The target was a DUF1659 domain-containing protein from Bacillaceae.

Target sequence: MAQTVAAATSLRIYFETGMNEKGDPIYKSKTLSNVKNSATADQLHQAAQAFGSLSEHPVNSVQRNDTFDVIA

Starting nanobody (VHH), numbered sequentially along the chain: QVQLVETGGGLVQTGGSLRLSCKASGRTSDIDLIGWFRQAPGKERDFVAKIDLEDPSITYADSVKGRFTISRDNASNMVYLLMNNLKPEDTAVYYCAAVLVFRDDYGNPVAYTYWGQGTQVTVSS

Folding the sequences together gives this model.
Amino acid sequence: MAQTVAAATSLRIYFETGMNEKGDPIYKSKTLSNVKNSATADQLHQAAQAFGSLSEHPVNSVQRNDTFDVIA
Amino acid sequence: QVQLVETGGGLVQTGGSLRLSCKASGRTSDIDLIGWFRQAPGKERDFVAKIDLEDPSITYADSVKGRFTISRDNASNMVYLLMNNLKPEDTAVYYCAAVLVFRDDYGNPVAYTYWGQGTQVTVSS
């Protein structure tokens, strides 16, 4: 029977830094890797706010990215 | 659990130069990002420049590009801001600031922001 097993979790923080010639937003990001899959949304939000406080641009969005291995 | 101490502020004439220094002490190996902000009287604190240590890059505010240079001496835990071609609008209290990333007992990252006490830069006409 195949299983999915948590392998990696990361936090990615996006900052909107401007617009291109077509008027679409341009983003830059900061990534924190090696996040435990047990991390709560409050913990991730707190970490993002610390980086936001030192950013030239406001935080646009905060994403949690999870990777799972599929094994048999 | 990092202390940041700024030095090098002072009075300078328009067109002059100053170099600010930020000495970091304590848990300096946990610093993820460090940089400079400034606050003029009656204004909000503005970003000046930063160094991302984890994903090495340097960022400047548009208002200081080409005039200011941020640098770091890893051996001494010093971060510098070389300010050339100073203008009266650069007058402000300049703060060193850092984000530290720790791991809690469960291995999760916790990030905190630390600020120095500030150093006054005054640019006279």

All structures and binding outcomes described here were predicted by computation, and none was measured.

## Mutant 1: V99L/R103E/Y106S

The triple mutation V99L/R103E/Y106S, all in CDR3, was predicted to be harmful, and no reliable binding pose emerged. In the starting nanobody, V99 lay against the target's helical A50, F51 and L54, R103 hydrogen-bonded to the backbone of target S33 and N34, and Y106 grazed target K36. Reversing the charge at 103 or enlarging the side chain at 99 could have disturbed these contacts, but the effects could not be separated.

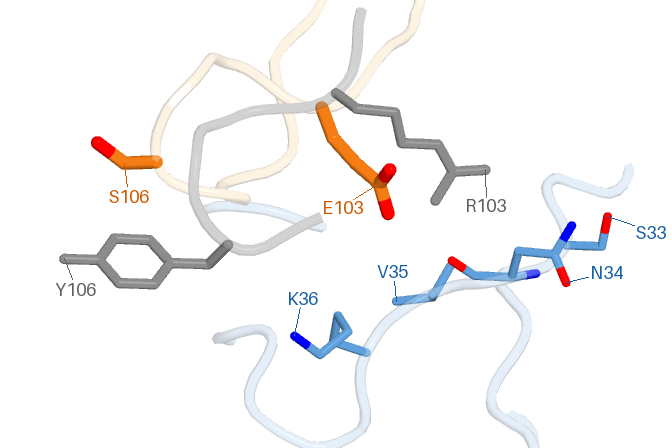
R103E and Y106S near target S33, N34, V35 and K36, with the mutant laid onto the earlier pose (old side chains gray, new ones orange, target residues blue). The close-ups each come from a single predicted structure, whose polar contacts are dashed; the text follows the consensus of the predictions, so the two can differ.

## Mutant 2: L33T/G107D/P109L

With L33T/G107D/P109L, predicted affinity increased, and this mutant became the parent sequence. In CDR3, P109 had touched target V35, whereas the longer leucine also reached target L32. D107 placed a negative charge near target K36, though it only brushed that residue. In CDR1, T33 kept the leucine's contact with target L54 but gave up F51. The binder also lost the R103 hydrogen bond to target S33 and the N108 contacts with target K36. Broader hydrophobic packing at 109 may have outweighed these losses, although no mutation was tested alone here.

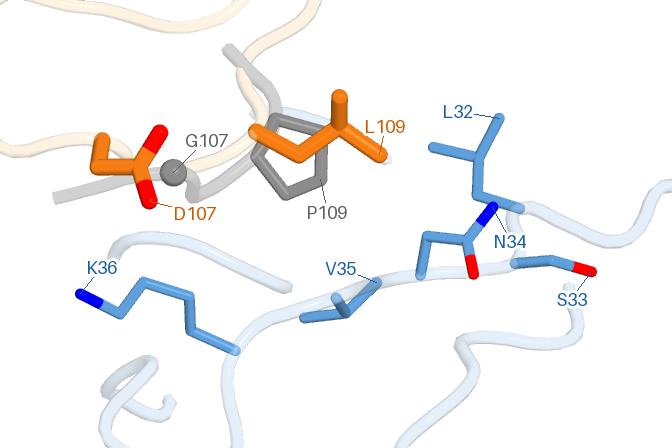
P109L and G107D beside target L32, S33, N34, V35 and K36.

## Mutant 3: A98K

A98K was computed to be strongly unfavorable, leaving no dependable model of the complex. This CDR3 alanine had made only marginal contact with target L54, so a lost contact was an unlikely explanation. A long, charged lysine may instead have disturbed the base of the loop, between the binder's packing residues A97 and V99.

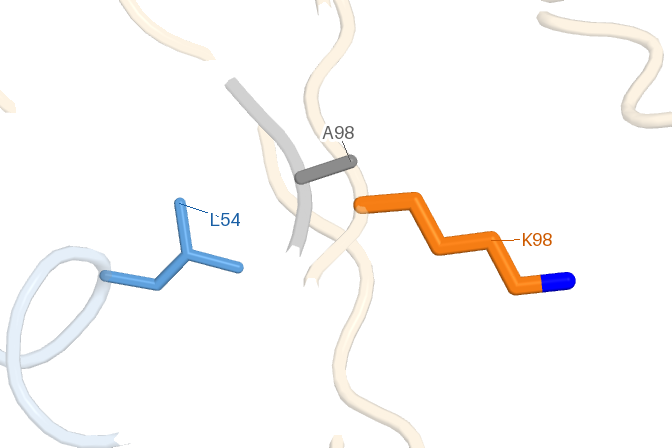
A98K near target L54.

## Mutant 4: A98S/N108D

The CDR3 pair A98S/N108D ranked far worse than the parent sequence and could not be placed confidently on the target. A98 had been at the fringe of target L54, and N108 at the fringe of target K36 and Q43. Such faint contacts did not explain the result. Both mutants that replaced A98 fared badly, but here the added charge at 108 could equally have been responsible.

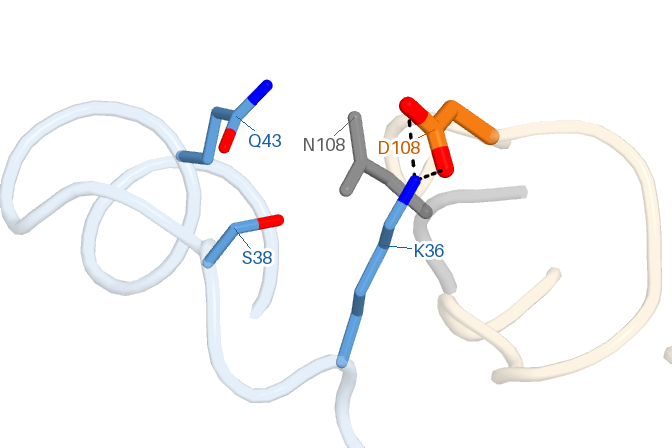
N108D near target K36, S38 and Q43.

## Mutant 5: Y106L/L109F

Y106L/L109F was predicted to be harmless but no improvement, and it was not kept. L106 lost the tyrosine's slight contact with target K36, while the binder's R103 came to rest against that lysine. F109 retained the leucine's packing on target L32 and V35 and extended it to L44 and A47. This hydrophobic patch evidently had room for an aromatic ring, yet the extra contacts brought no net gain.

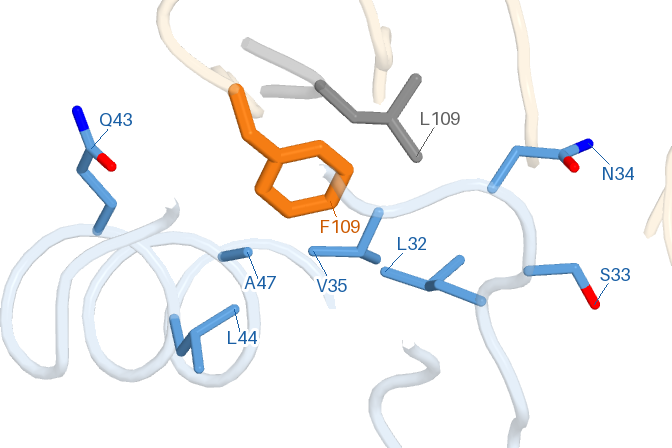
L109F among target L32, S33, N34, V35, Q43, L44 and A47.

## Mutant 6: R103Y

Predicted affinity increased greatly with R103Y, which was carried forward. The CDR3 arginine had hydrogen-bonded to the backbone of target N34. The tyrosine bonded to the backbone of target K36 instead and also packed against that residue, while the binder's N108 gained a hydrogen bond to target Q43. Tyrosine probably suited this loop because its ring could lie along the lysine while its hydroxyl engaged the backbone. The mutation also removed a positive charge from the lysine's neighborhood.

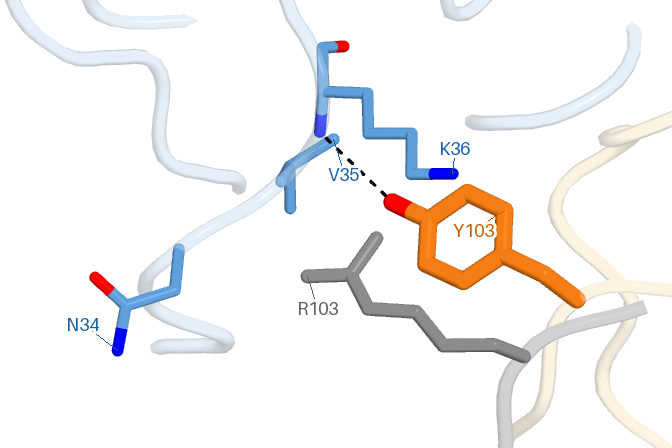
R103Y beside target N34, V35 and K36.

## Mutant 7: T33Y/I34Y/A97W

The aromatic mutations T33Y/I34Y/A97W were together predicted to be very harmful, and the binding pose became uncertain. T33 in CDR1 and A97 in CDR3 had both rested on target L54, whereas the binder's I34 had no persistent target contact. Large rings may have crowded the space around L54, or Y34 may have disrupted the nanobody's own packing.

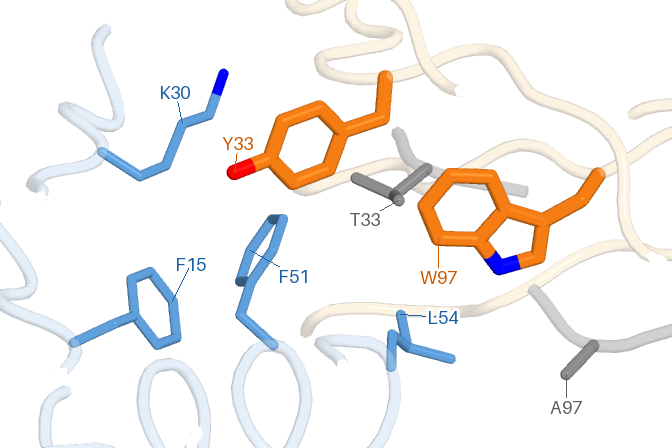
T33Y and A97W with target F15, K30, F51 and L54.

## Mutant 8: V99L/D107G

V99L/D107G ranked far below the parent sequence. L99 touched the same target residues as valine had: A50, F51 and L54. The clearer change was at 107, where the aspartate by now packed against target K36 and formed a salt bridge with it, and where glycine left only a glancing contact. Losing this interaction plausibly contributed, although a poorer fit of leucine could not be excluded.

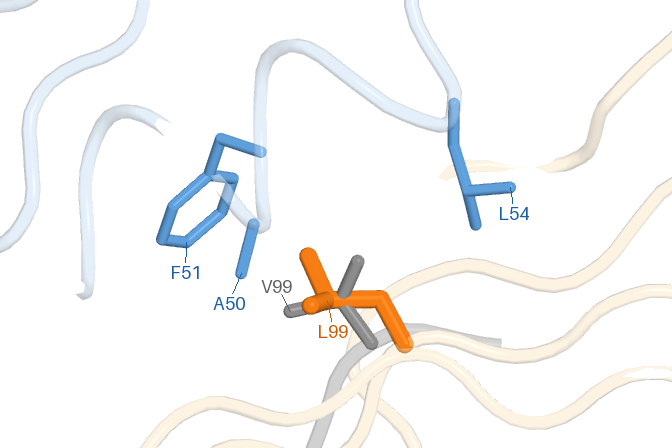
V99L against target A50, F51 and L54.

## Mutant 9: K50R/L109G/Y112G

For K50R/L109G/Y112G, predicted affinity decreased sharply and no convincing pose was found. The binder's K50, in CDR2, had lightly touched target L54 and S55. In CDR3, L109 had packed on target L32, and Y112 had skimmed target A50. The glycines removed hydrophobic surface and probably loosened the loop, but the arginine may also have played a part.

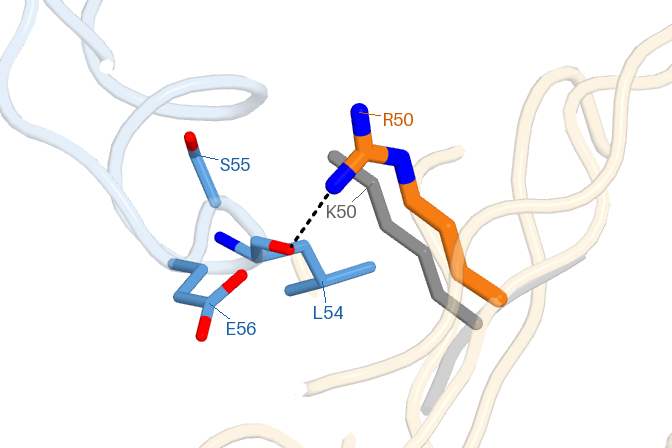
K50R near target L54, S55 and E56.

## Mutant 10: P56G

P56G left the ranking essentially unchanged, so the parent sequence was retained. Neither proline nor glycine at this CDR2 position made lasting contact with the target. The binder's K50 did gain a hydrogen bond to the backbone of target L54, perhaps because the loop was more flexible, but this gave no clear predicted advantage.

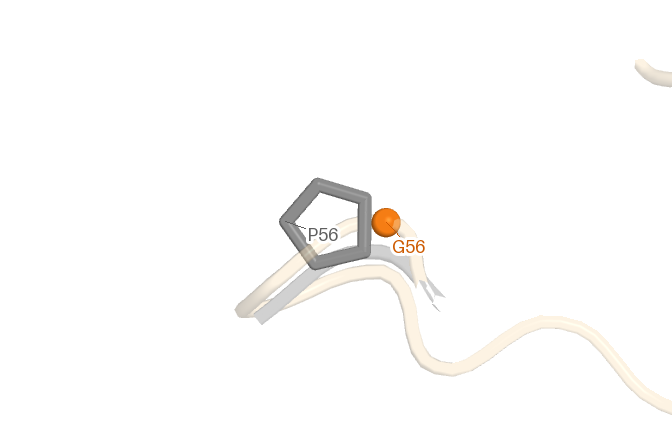
P56G, with no target residue close enough to be drawn.

## Mutant 11: K50Y/A97L/T113W

K50Y/A97L/T113W was computed to be highly unfavorable, with no trustworthy bound arrangement. In CDR3, T113 had hydrogen-bonded to target S53 and the backbone of target A50, and both T113 and A97 had packed on target L54. The binder's K50 lay at the edge of the same site. Tryptophan removed the threonine hydroxyl, and every replacement added bulk, so crowding around L54 was a reasonable inference.

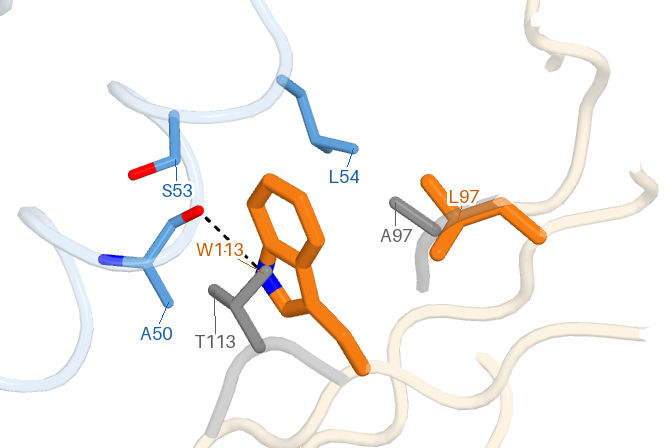
T113W and A97L beside target A50, S53 and L54.

## Mutant 12: D52W/Y103W

A large decrease in predicted affinity followed D52W/Y103W. In CDR2, W52 spread over target F15, K28, S29 and K30, but sacrificed the aspartate's salt bridge to K30. In CDR3, W103 packed on target V35 and K36 but lacked the tyrosine's hydrogen bond to the K36 backbone. Wider packing apparently did not compensate for the specific polar interactions, though which loss mattered more was unresolved.

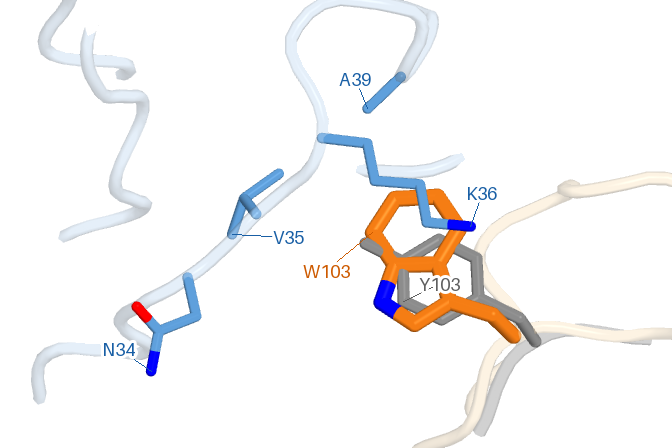
Y103W beside target N34, V35, K36 and A39.

## Mutant 13: D32E/V99L

Although chemically conservative, D32E/V99L was predicted to be harmful. In CDR1, E32 still packed on target F51 but lost the aspartate's salt bridge to target K30. L99 again kept the valine's partners. Elsewhere in the binder, D52 lost its own salt bridge to K30, and T113 its hydrogen bond to the backbone of target A50. Slightly longer side chains may have shifted the binder out of register. Every mutant containing V99L ranked worse, but that mutation was never tested alone.

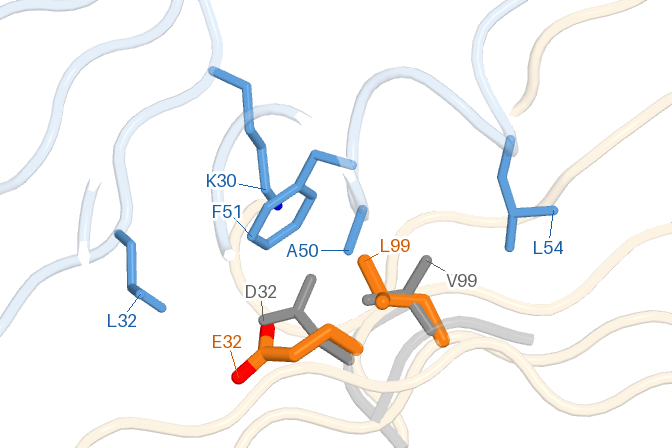
V99L and D32E with target K30, L32, A50, F51 and L54.

## Mutant 14: P56G/Y112I

P56G/Y112I was predicted to be helpful and became the new parent sequence. G56 remained away from the target, and I112, like the tyrosine, only grazed target A50. The hydrogen bond from the binder's K50 to the target L54 backbone reappeared, and the binder's E54 gained a salt bridge to target K30. Because P56G alone had been neutral, the gain pointed to Y112I, by itself or in concert with the glycine. Its direct contacts did not explain the benefit, which may have come from a subtle repositioning of the loops.

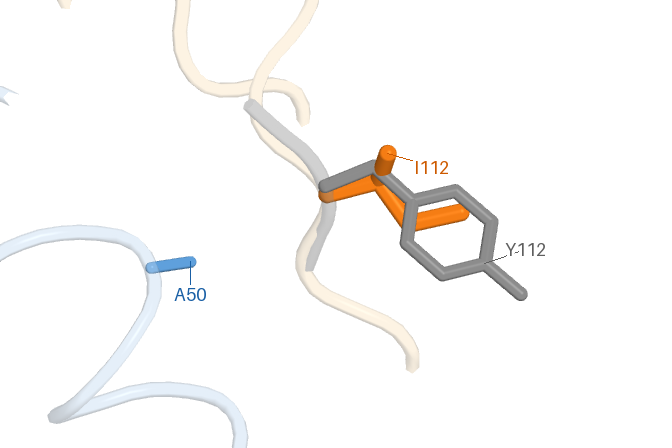
Y112I near target A50.

## Mutant 15: E54Q/D107S

E54Q/D107S was computed to be about neutral and was not adopted. In CDR2, E54 had formed a salt bridge with target K30 and hydrogen bonds to the side chain and backbone of target S33. Glutamine kept only a faint contact with K30, and the binder's D52 stopped packing against that lysine. S107 replaced the aspartate's packing and salt bridge at target K36 with a hydrogen bond. Neither charge therefore seemed essential, and at 107 a small polar side chain appeared sufficient.

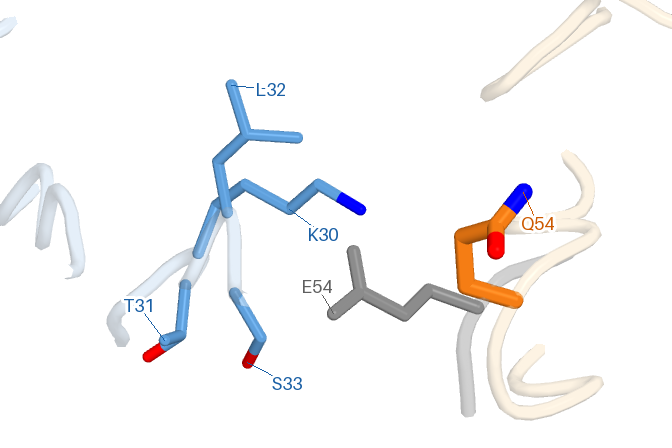
E54Q near target K30, T31, L32 and S33.

## Mutant 16: L109P

The reversion L109P ranked far worse, and the complex could no longer be modelled with confidence. In this parent sequence, L109 made only light contacts with target V35, A39, Q43 and L44, too weak to explain so large an effect. Proline had been accommodated in the starting nanobody, so its constrained backbone may have conflicted specifically with the remodelled CDR3.

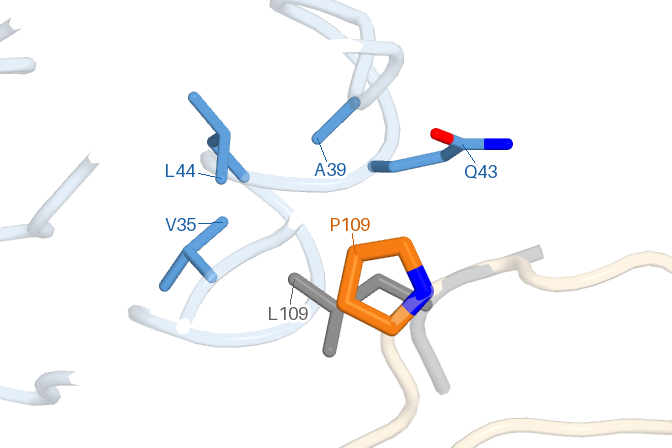
L109P near target V35, A39, Q43 and L44.

## Mutant 17: V99T

V99T decreased predicted affinity and was not kept. Threonine still touched target A50 and F51 but lost the valine's contact with L54. The two side chains are nearly the same shape, so the likely cost lay in replacing a methyl group with a hydroxyl against a hydrophobic face of the helix.

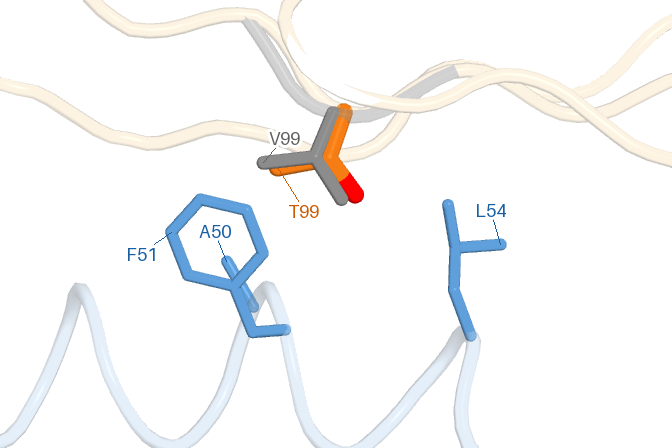
V99T against target A50, F51 and L54.

## What the predictions favored

The best design was mutant 14, which carried L33T/P56G/R103Y/G107D/P109L/Y112I. It ranked far better than the starting nanobody, and its interface was predicted with moderate confidence.

Final sequence: QVQLVETGGGLVQTGGSLRLSCKASGRTSDIDTIGWFRQAPGKERDFVAKIDLEDGSITYADSVKGRFTISRDNASNMVYLLMNNLKPEDTAVYYCAAVLVFYDDYDNLVAITYWGQGTQVTVSS

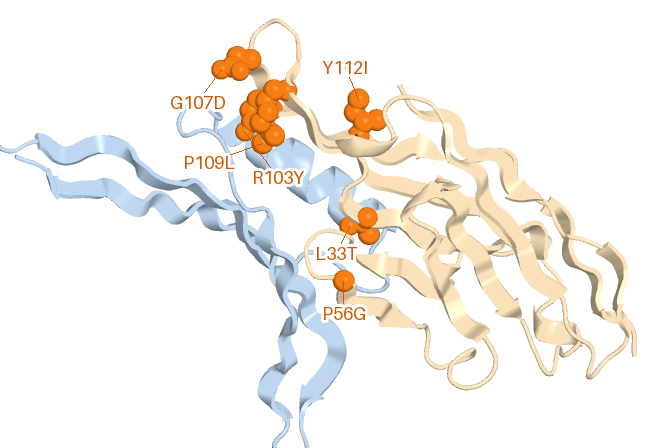
The final complex, with the target pale blue, the binder pale orange and the side chains that differ from the start shown as orange spheres.

The modelled interface centered on the target's helical A50, F51 and L54, met by the binder's T33, F37, A97, V99, V101 and T113. Here the predictions favored compact side chains, especially nonpolar valine at 99, with T113 supplying hydrogen bonds to target A50 and S53.

The target's lysines provided anchors on either side of its S33 and N34. Target K30 was best served by keeping the binder's D32 and D52, whereas the binder's E54 seemed dispensable. Target K36 favored tyrosine at binder position 103, which combined packing with a backbone hydrogen bond and gave the clearest gain from a single mutation, together with aspartate or serine at 107. Nearby, position 109 suited leucine and, in an earlier parent sequence, tolerated phenylalanine. Isoleucine was preferred to tyrosine at 112, alongside G56.

The predictions argued against lysine at binder position 98, a polar side chain at 99 and a return to proline at 109. With less certainty, because these mutations came in groups, they also disfavored added bulk around target L54, glycines in place of the CDR3 side chains at 107, 109 and 112, and trading the polar anchors at K30 and K36 for larger hydrophobic contacts.